Designing a minibinder against alpha N-terminal protein methyltransferase 1

How can a small helical protein grip a surface that mixes greasy side chains, acidic groups and exposed loop backbone? Each calls for different chemistry, and this site on alpha N-terminal protein methyltransferase 1, from Protostomia, presents them all. The structures and binding effects here are model predictions, so experiments might show something different.

Target sequence: MEKGDEIIENVDNENKSRDPIEAQKDPAFYTDAAAYWEKVPPTVNGVLGGFEKISSTDIVGSDSFLRGIFRMKNPPSRERVVDCGAGIGRITKNLLVRYFNKVDLVEQCRQFIEKSRENLRSSSKIGNYYCLGLQDFTPNSNFYDIVWVQWVLGHLNDEDLEAFFKRLIPGLKPNGVIVVKENLSGSGEVELDEEDSSVARPESLLLKIFDRAGLKVIKNVLQRNFPKGLYEVRMFCLKPKT

Starting binder, 75 residues: DDDDEDDENMTPLQAARRMRRMLKRMGFKRDVFKKAVKYYFKLREMMERGEIPDLTSREIIERALELLLRELWGE

Predicted starting complex, target first:
């Protein structure tokens, strides 16, 4: 029993990570992330880090948030959405095809795209598949009613993340929005995950990046009903500044 | 998928490292790891006293995480 306390301390000492700012500057930041995801099983459990049980709660929270967006004074249309960092198409299959006439997917991992084609083969609503990292994605002009970006932003360094958001703005249709759903660091600091080569950002930094990219936050809602002890997850609805 | 690692006979330190990785991948904060280790050692003690069947290291970890997740969901 007392060995438990010593073992905890030993493991904590072993898990001290590199400086997140320096890690993000390393070209390996992107290639290590790609290598990690190539080894992840193309399943709901795999893409959720072994925690598939949160998938239904996640989708319910996203559904409620999306309904709130459609109830706004000037809501986006329901014609076309893009699922950024789509993985095996979990969000597309369980949420986006219910609301939109056409869904595009952006995913860097080839095996996840192949699985998403299989998972989505019965839907007539699937549009384009883009096998790209988000740092290389530029939407067609005036093309999307919603850009959905969930649990992927930690793989972009700050500069590329700002640039990504800037590129999204011309791609929005009238009344179009960007939805971000992401883990937030609760420490006030950027936290590096060396295993999957990602960062968790504090809310304040994420808000600054949105602002620098020319976006304003029109909704900011906590994901509820997750088990205690998870990182806080928030959903943001973003519009271009006018 | 960790099927390249045979964890049937892990030391307690090896088991703790595995639980840390699993919880981190799931998105849990560090404090949750401390609870997982406490459940792990409780189960080992119960097994040593004969209160539960002999379990492999993998099975003890899975059970410890199951008990932990029940607590965290408020069950």
């Amino acid at each position: 029993m007392e060995k438990g306390d010593e073992i905890i301390e030993n493991v904590d000492n072993e898990n001290k990570s590199r400086d997140p700012i320096e890690a993000q500057k390393d070209p390996a930041f992107y290639t290590d992330a790609a290598a990690y995801w190539e080894k992840v099983p193309p399943t709901v459990n795999g893409v959720l880090g072994g925690f598939e049980k949160i998938s239904s709660t996640d989708i319910v929270g996203s559904d409620s948030f999306l309904r709130g967006i459609f109830r706004m004074k000037n809501p986006p249309s329901r014609e076309r959405v893009v699922d950024c960092g789509a993985g095996i198409g979990r969000i597309t299959k369980n949420l986006l095809v219910r609301y939109f006439n056409k869904v595009d997917l952006v995913e860097q991992c080839r095996q996840f795209i192949e699985k998403s084609r299989e998972n989505l083969r019965s839907s007539s609503k699937i549009g384009n598949y883009y096998c790209l990292g988000l740092q290389d994605f530029t939407p067609n002009s005036n093309f999307y009613d919603i850009v959905w970006v969930q649990w992927v932003l930690g793989h972009l360094n700050d500069e590329d993340l700002e640039a990504f958001f800037k590129r999204l703005i011309p791609g929005l249709k009238p009344n179009g929005v960007i939805v971000v759903k992401e883990n937030l660091s609760g420490s006030g600091e950027v936290e590096l995950d060396e295993e999957d080569s990602s960062v968790a950002r504090p809310e304040s930094l994420l808000l600054k990046i949105f602002d620098r990219a020319g976006l304003k936050v029109i909704k900011n809602v906590l994901q509820r009903n997750f088990p205690k002890g998870l990182y806080e997850v928030r959903m943001f609805c973003l519009k271009p500044k006018t | 998928d960790d099927d390249d690692e045979d964890d049937e006979n892990m030391t307690p330190l090896q088991a703790a490292r595995r639980m840390r990785r699993m919880l981190k991948r799931m998105g849990f904060k560090r404090d949750v790891f401390k609870k997982a280790v406490k459940y792990y050692f409780k189960l080992r003690e119960m097994m040593e006293r004969g209160e539960i069947p002999d379990l492999t290291s993998r099975e003890i970890i899975e059970r410890a995480l199951e008990l932990l997740l029940r607590e965290l969901w408020g069950e």

Each variant is made from, and compared with, the best design so far, called the parent. Mutations are always in the binder.

Q: The first variant combines Phe41 to Met, Lys42 to Leu and Leu69 to Ala. Phe41 rests against target Lys3, Gly4 and Ile7, Lys42 has no steady contact, and Leu69 meets target Phe51. Is tighter binding predicted?

A: No, weaker, so the parent stays. Met41 loses target Gly4, Ala69 touches target Gly50 and Phe51, and the pose shifts, costing binder Arg25 its salt bridge to target Glu195. The smaller side chains may seat the helices differently.

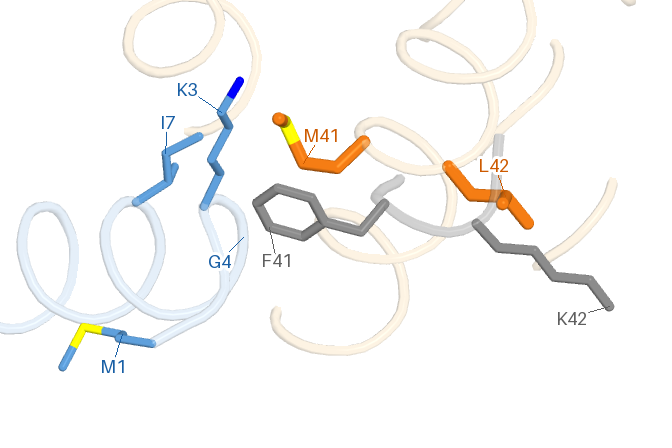
Phe41 to Met and Lys42 to Leu near target Lys3, Gly4 and Ile7, with old side chains gray, new ones orange and target residues blue. These views use one predicted model apiece and draw its polar contacts as dashes; the text goes by what most predictions agree on, which may be fewer bonds.

Q: Gly27, in a binder loop, forms a backbone hydrogen bond with target Tyr231. Does Gly27 to Glu weaken or strengthen the modelled association?

A: It weakens it greatly, leaving no reliable pose. The loop may need glycine's flexibility or small size, and nearby target Glu191 could repel an acid.

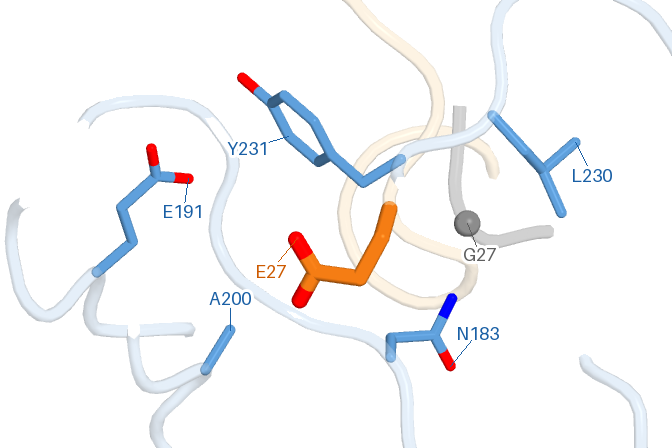
Gly27 to Glu near target Asn183, Glu191 and Tyr231.

Q: Leu13 grazes target Ile7, Asn10 and Val11, while Leu72 touches target Lys228 and shares a backbone hydrogen bond with it. Is pairing Leu13 to Ala with Leu72 to Tyr predicted to harm or help?

A: To harm, severely. No convincing complex emerges. Alanine may leave a gap, or tyrosine may crowd the target loop.

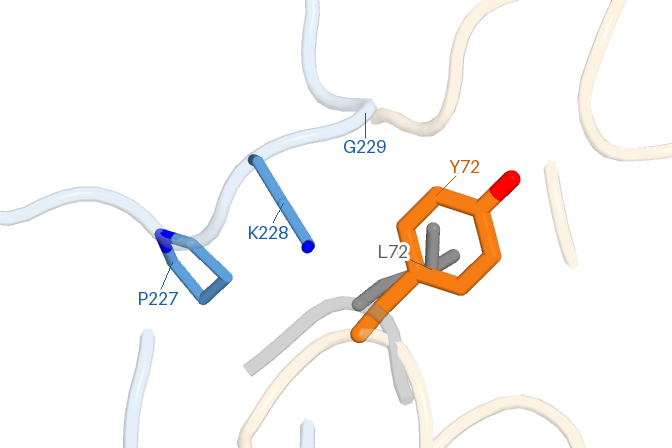
Leu72 to Tyr beside target Pro227, Lys228 and Gly229.

Q: Met26 lies against target Gly50 and Phe51, and Phe33 against target Ile8 and Val11. Should Met26 to Arg with Phe33 to Asn bind more tightly?

A: No, the prediction is far weaker, with no dependable pose. Both mutations put polar groups against nonpolar surfaces, probably shedding water with little in return.

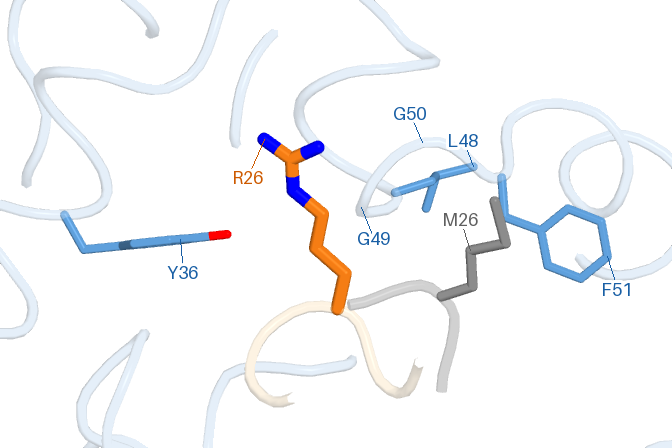
Met26 to Arg, overlaid on the parent's pose, near target Gly50 and Phe51.

Q: Lys29 lies along target Gly229, Leu230 and Tyr231, bonding backbone to backbone with Gly229. Does Lys29 to Arg weaken or strengthen the computed association?

A: It strengthens it, and this variant becomes the parent. Arg29 keeps the Gly229 bond and adds a hydrogen bond to the target's Leu230 backbone. Its broad guanidinium group, rich in donors, probably suits this exposed loop.

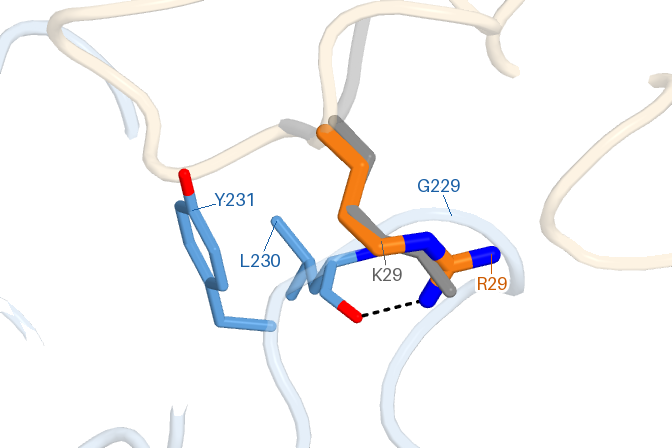
Lys29 to Arg beside target Gly229, Leu230 and Tyr231.

Q: Arg21 brushes target Glu195, Phe28 nestles among target Phe51, Pro227, Gly229 and Leu230, and Phe33 covers target Ile8 and Val11. Are Arg21 to Asn, Phe28 to Ala and Phe33 to Asn together harmful or helpful?

A: Very harmful, by prediction, and the binder finds no trustworthy placement. Removing both rings plausibly strips away much of the hydrophobic contact.

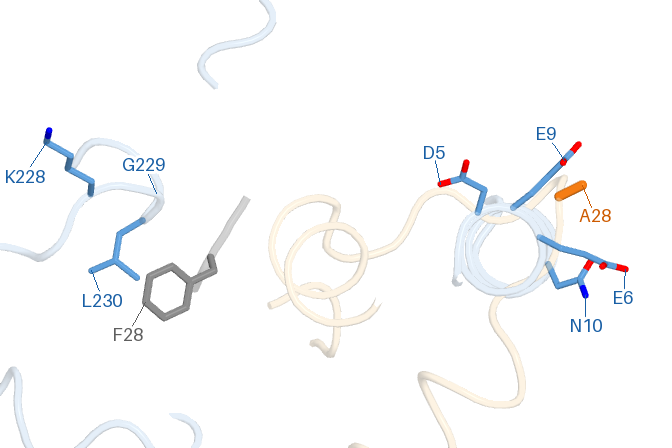
Phe28 to Ala, overlaid on the parent's pose, near target Lys228, Gly229 and Leu230.

Q: Met26 meets target Gly50 and Phe51, Arg29 holds the target's 229–231 loop, and Phe33 meets target Ile8 and Val11. Do Met26 to Gly, Arg29 to Gln and Phe33 to Trp tighten predicted binding?

A: No, they loosen it greatly. Gln29 keeps the hydrogen bonds and Trp33 keeps the same partners, but Gly26 only skims the target. Glycine may leave a hollow and destabilize its helix, though the other mutations could contribute.

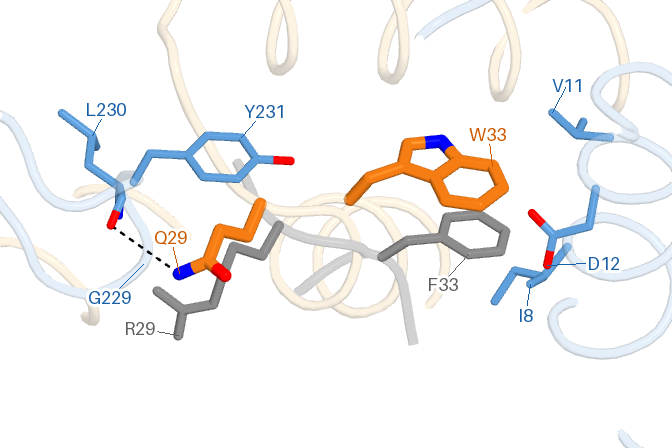
Arg29 to Gln and Phe33 to Trp near target Ile8, Val11 and Gly229 through Tyr231.

Q: Arg29 bonds to target Gly229 and Leu230, Phe41 covers target Lys3, Gly4 and Ile7, and Glu45 just reaches target Lys3. Do Arg29 to Gln, Phe41 to His and Glu45 to Gln weaken or strengthen the modelled association?

A: They weaken it sharply. Gln29 lacks the Leu230 bond, His41 loses Ile7, and Gln45 has no steady partner. Binder Phe28 also leaves target Phe51, and binder Arg25 loses its salt bridge, so the cost is probably spread out.

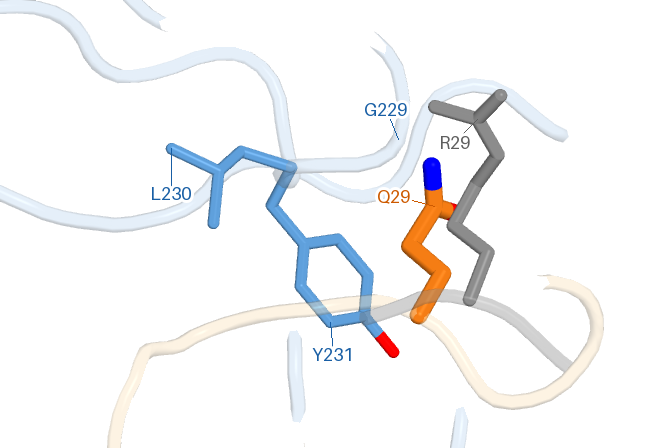
Arg29 to Gln beside target Gly229, Leu230 and Tyr231.

Q: Gly27 bonds to target Tyr231, Lys34 leans on target Ile8, and Leu69 touches target Phe51. Should Gly27 to Phe, Lys34 to Tyr and Leu69 to Trp harm or help?

A: They do great harm in the prediction. Phe27 keeps the backbone bond and reaches target Asn183, Tyr34 adds a hydrogen bond to target Asp12, and Trp69 has no steady contact. These contacts hardly explain so large a drop, but strain from replacing glycine might.

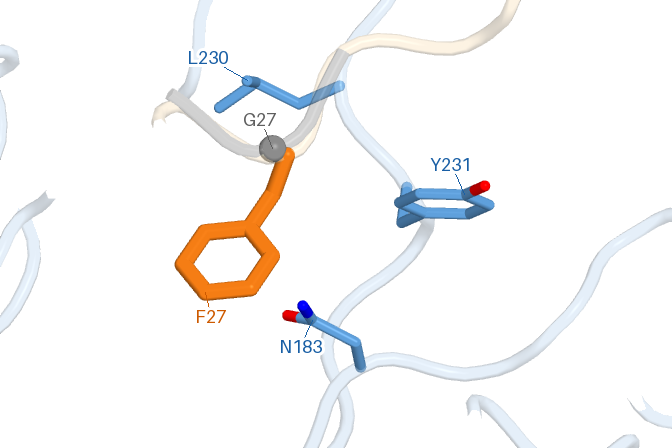
Gly27 to Phe near target Asn183, Leu230 and Tyr231.

Q: Lys24 forms a salt bridge with target Asp193, Arg30 forms one with target Asp12, and Leu69 touches target Phe51. Do Lys24 to Arg, Arg30 to Phe and Leu69 to Met tighten computed binding?

A: Yes, and all three enter the new parent. Arg24 keeps its salt bridge, Phe30 gives up the other but lies against target Ile8 and Asp12, and Met69 makes no steady contact. Extra hydrophobic burial may help, although no mutation can be credited alone.

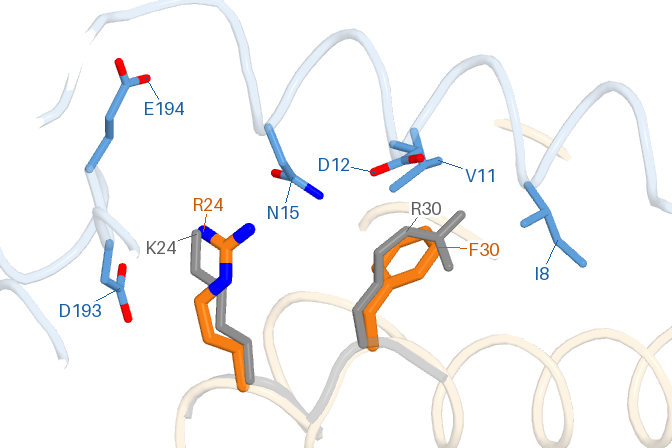
Lys24 to Arg and Arg30 to Phe near target Asp193, Ile8 and Asp12.

Q: Phe28 touches target Phe51, Gly229 and Leu230, Phe33 covers target Ile8 and Val11, and Glu45 now pairs with target Lys3. Do Phe28 to Leu, Phe33 to Ala and Glu45 to Val weaken or strengthen the predicted association?

A: They weaken it drastically, and no credible pose remains. Smaller nonpolar groups may fail to fill the rings' space, and valine cannot form the salt bridge.

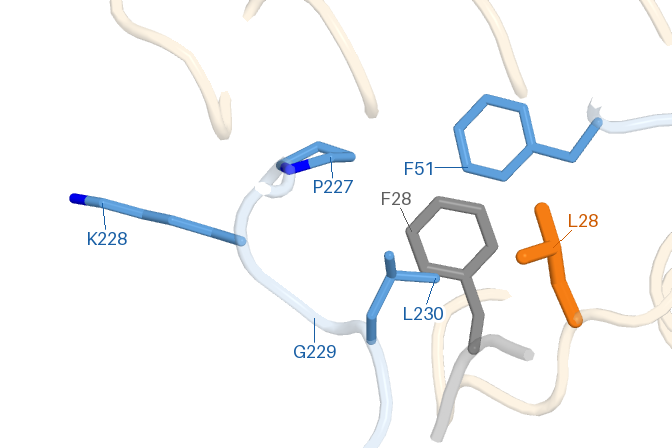
Phe28 to Leu, overlaid on the parent's pose, near target Phe51, Gly229 and Leu230.

Q: Arg29 grips the target's 229–231 loop, while Trp73 spans target Phe51, Lys53 and Pro227. Is Arg29 to Leu with Trp73 to Phe harmful or helpful?

A: Strongly harmful, the model suggests. Leu29 cannot donate a side-chain hydrogen bond to Leu230, Phe73 loses Phe51, and the salt bridges to target Glu195 and Lys3 disappear. Either mutation could be responsible.

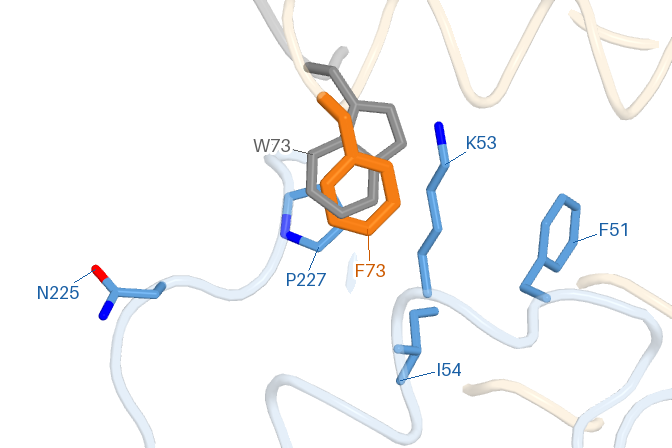
Trp73 to Phe near target Phe51, Lys53 and Pro227.

Q: Arg20 rests on target Val11, and Val32 on target Gly229. Is tighter binding expected from Arg20 to Tyr with Val32 to Thr?

A: Yes, and both are carried forward. Tyr20 keeps Val11 and hydrogen-bonds to target Asn15, while Thr32 bonds to the target's Gly229 backbone. Each hydroxyl seems to find a partner while the rest of its side chain preserves the fit.

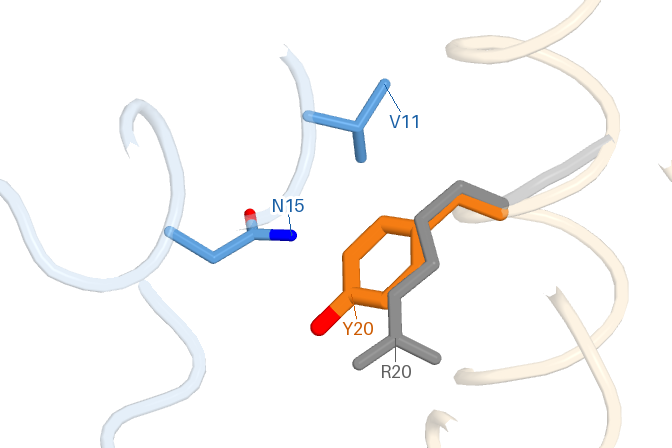
Arg20 to Tyr beside target Val11 and Asn15.

Q: Trp73 still spans target Phe51, Lys53 and Pro227. Does Trp73 to Met weaken or strengthen the modelled association?

A: It does neither appreciably, so Trp73 stays. Met73 retains Phe51 and Pro227, though the Lys53 contact and binder Leu72's backbone bond to target Lys228 are lost. A flexible nonpolar chain apparently suffices here.

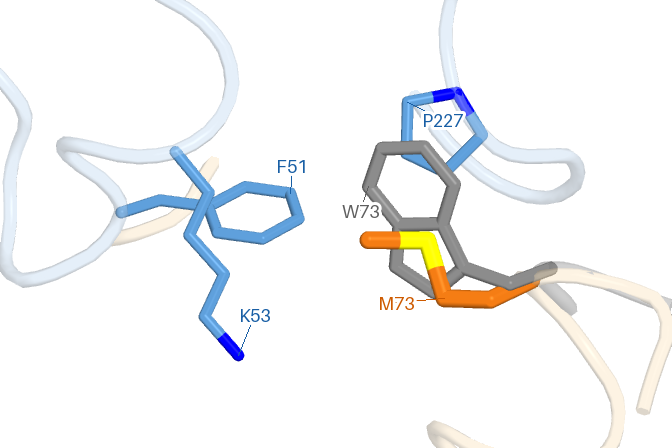
Trp73 to Met near target Phe51, Lys53 and Pro227.

Q: Arg24 now has a salt bridge to target Asp193 and a hydrogen bond to target Tyr231, while Phe30 meets target Ile8 and Asp12. Is Arg24 to Lys with Phe30 to Tyr predicted to harm or help?

A: To harm, so the parent stands. Tyr30 adds a hydrogen bond to the target's Ile8 backbone, but Lys24 loses both the salt bridge and the Tyr231 contact. Those losses probably outweigh the gain.

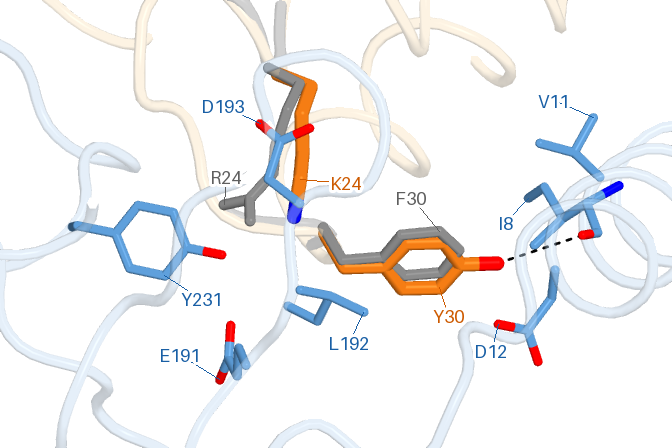
Arg24 to Lys and Phe30 to Tyr near target Asp193, Tyr231, Ile8 and Asp12.

The best design carries Tyr20, Arg24, Arg29, Phe30, Thr32 and Met69. It is predicted to bind far better than the start, with a confidently modelled interface.

Final sequence: DDDDEDDENMTPLQAARRMYRMLRRMGFRFDTFKKAVKYYFKLREMMERGEIPDLTSREIIERALELLMRELWGE

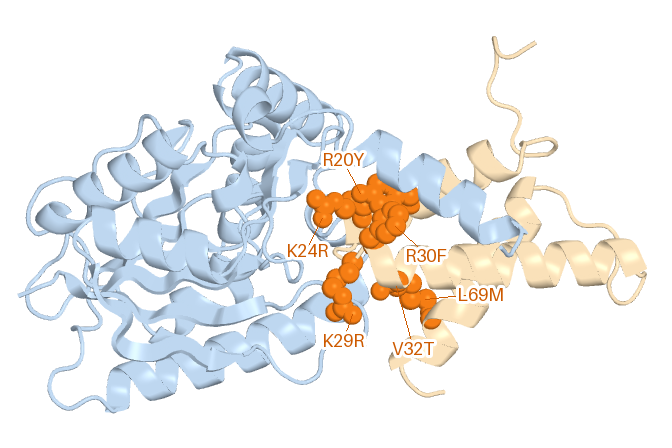
The final complex, with the target pale blue, the binder pale orange and side chains that differ from the start as orange spheres.

What does this target want? Along its helix bearing Ile7, Ile8 and Val11, the predictions favor aromatic rings at binder positions 20, 30, 33 and 41. Around target Phe51, they favor Met26, Phe28 and a sizeable nonpolar residue at 73, either Trp or Met. The target's 229–231 loop suits hydrogen bonding from binder Gly27, Arg29 and Thr32, while target Asp193 and Glu195 suit the binder's arginines at 21, 24 and 25.

The predictions disfavor replacing Gly27 or Arg29, and shrinking or adding polarity to binder positions 26, 28, 33 and 41. Most of these lessons come from combined mutations, so they are firmer for the pattern than for any single residue.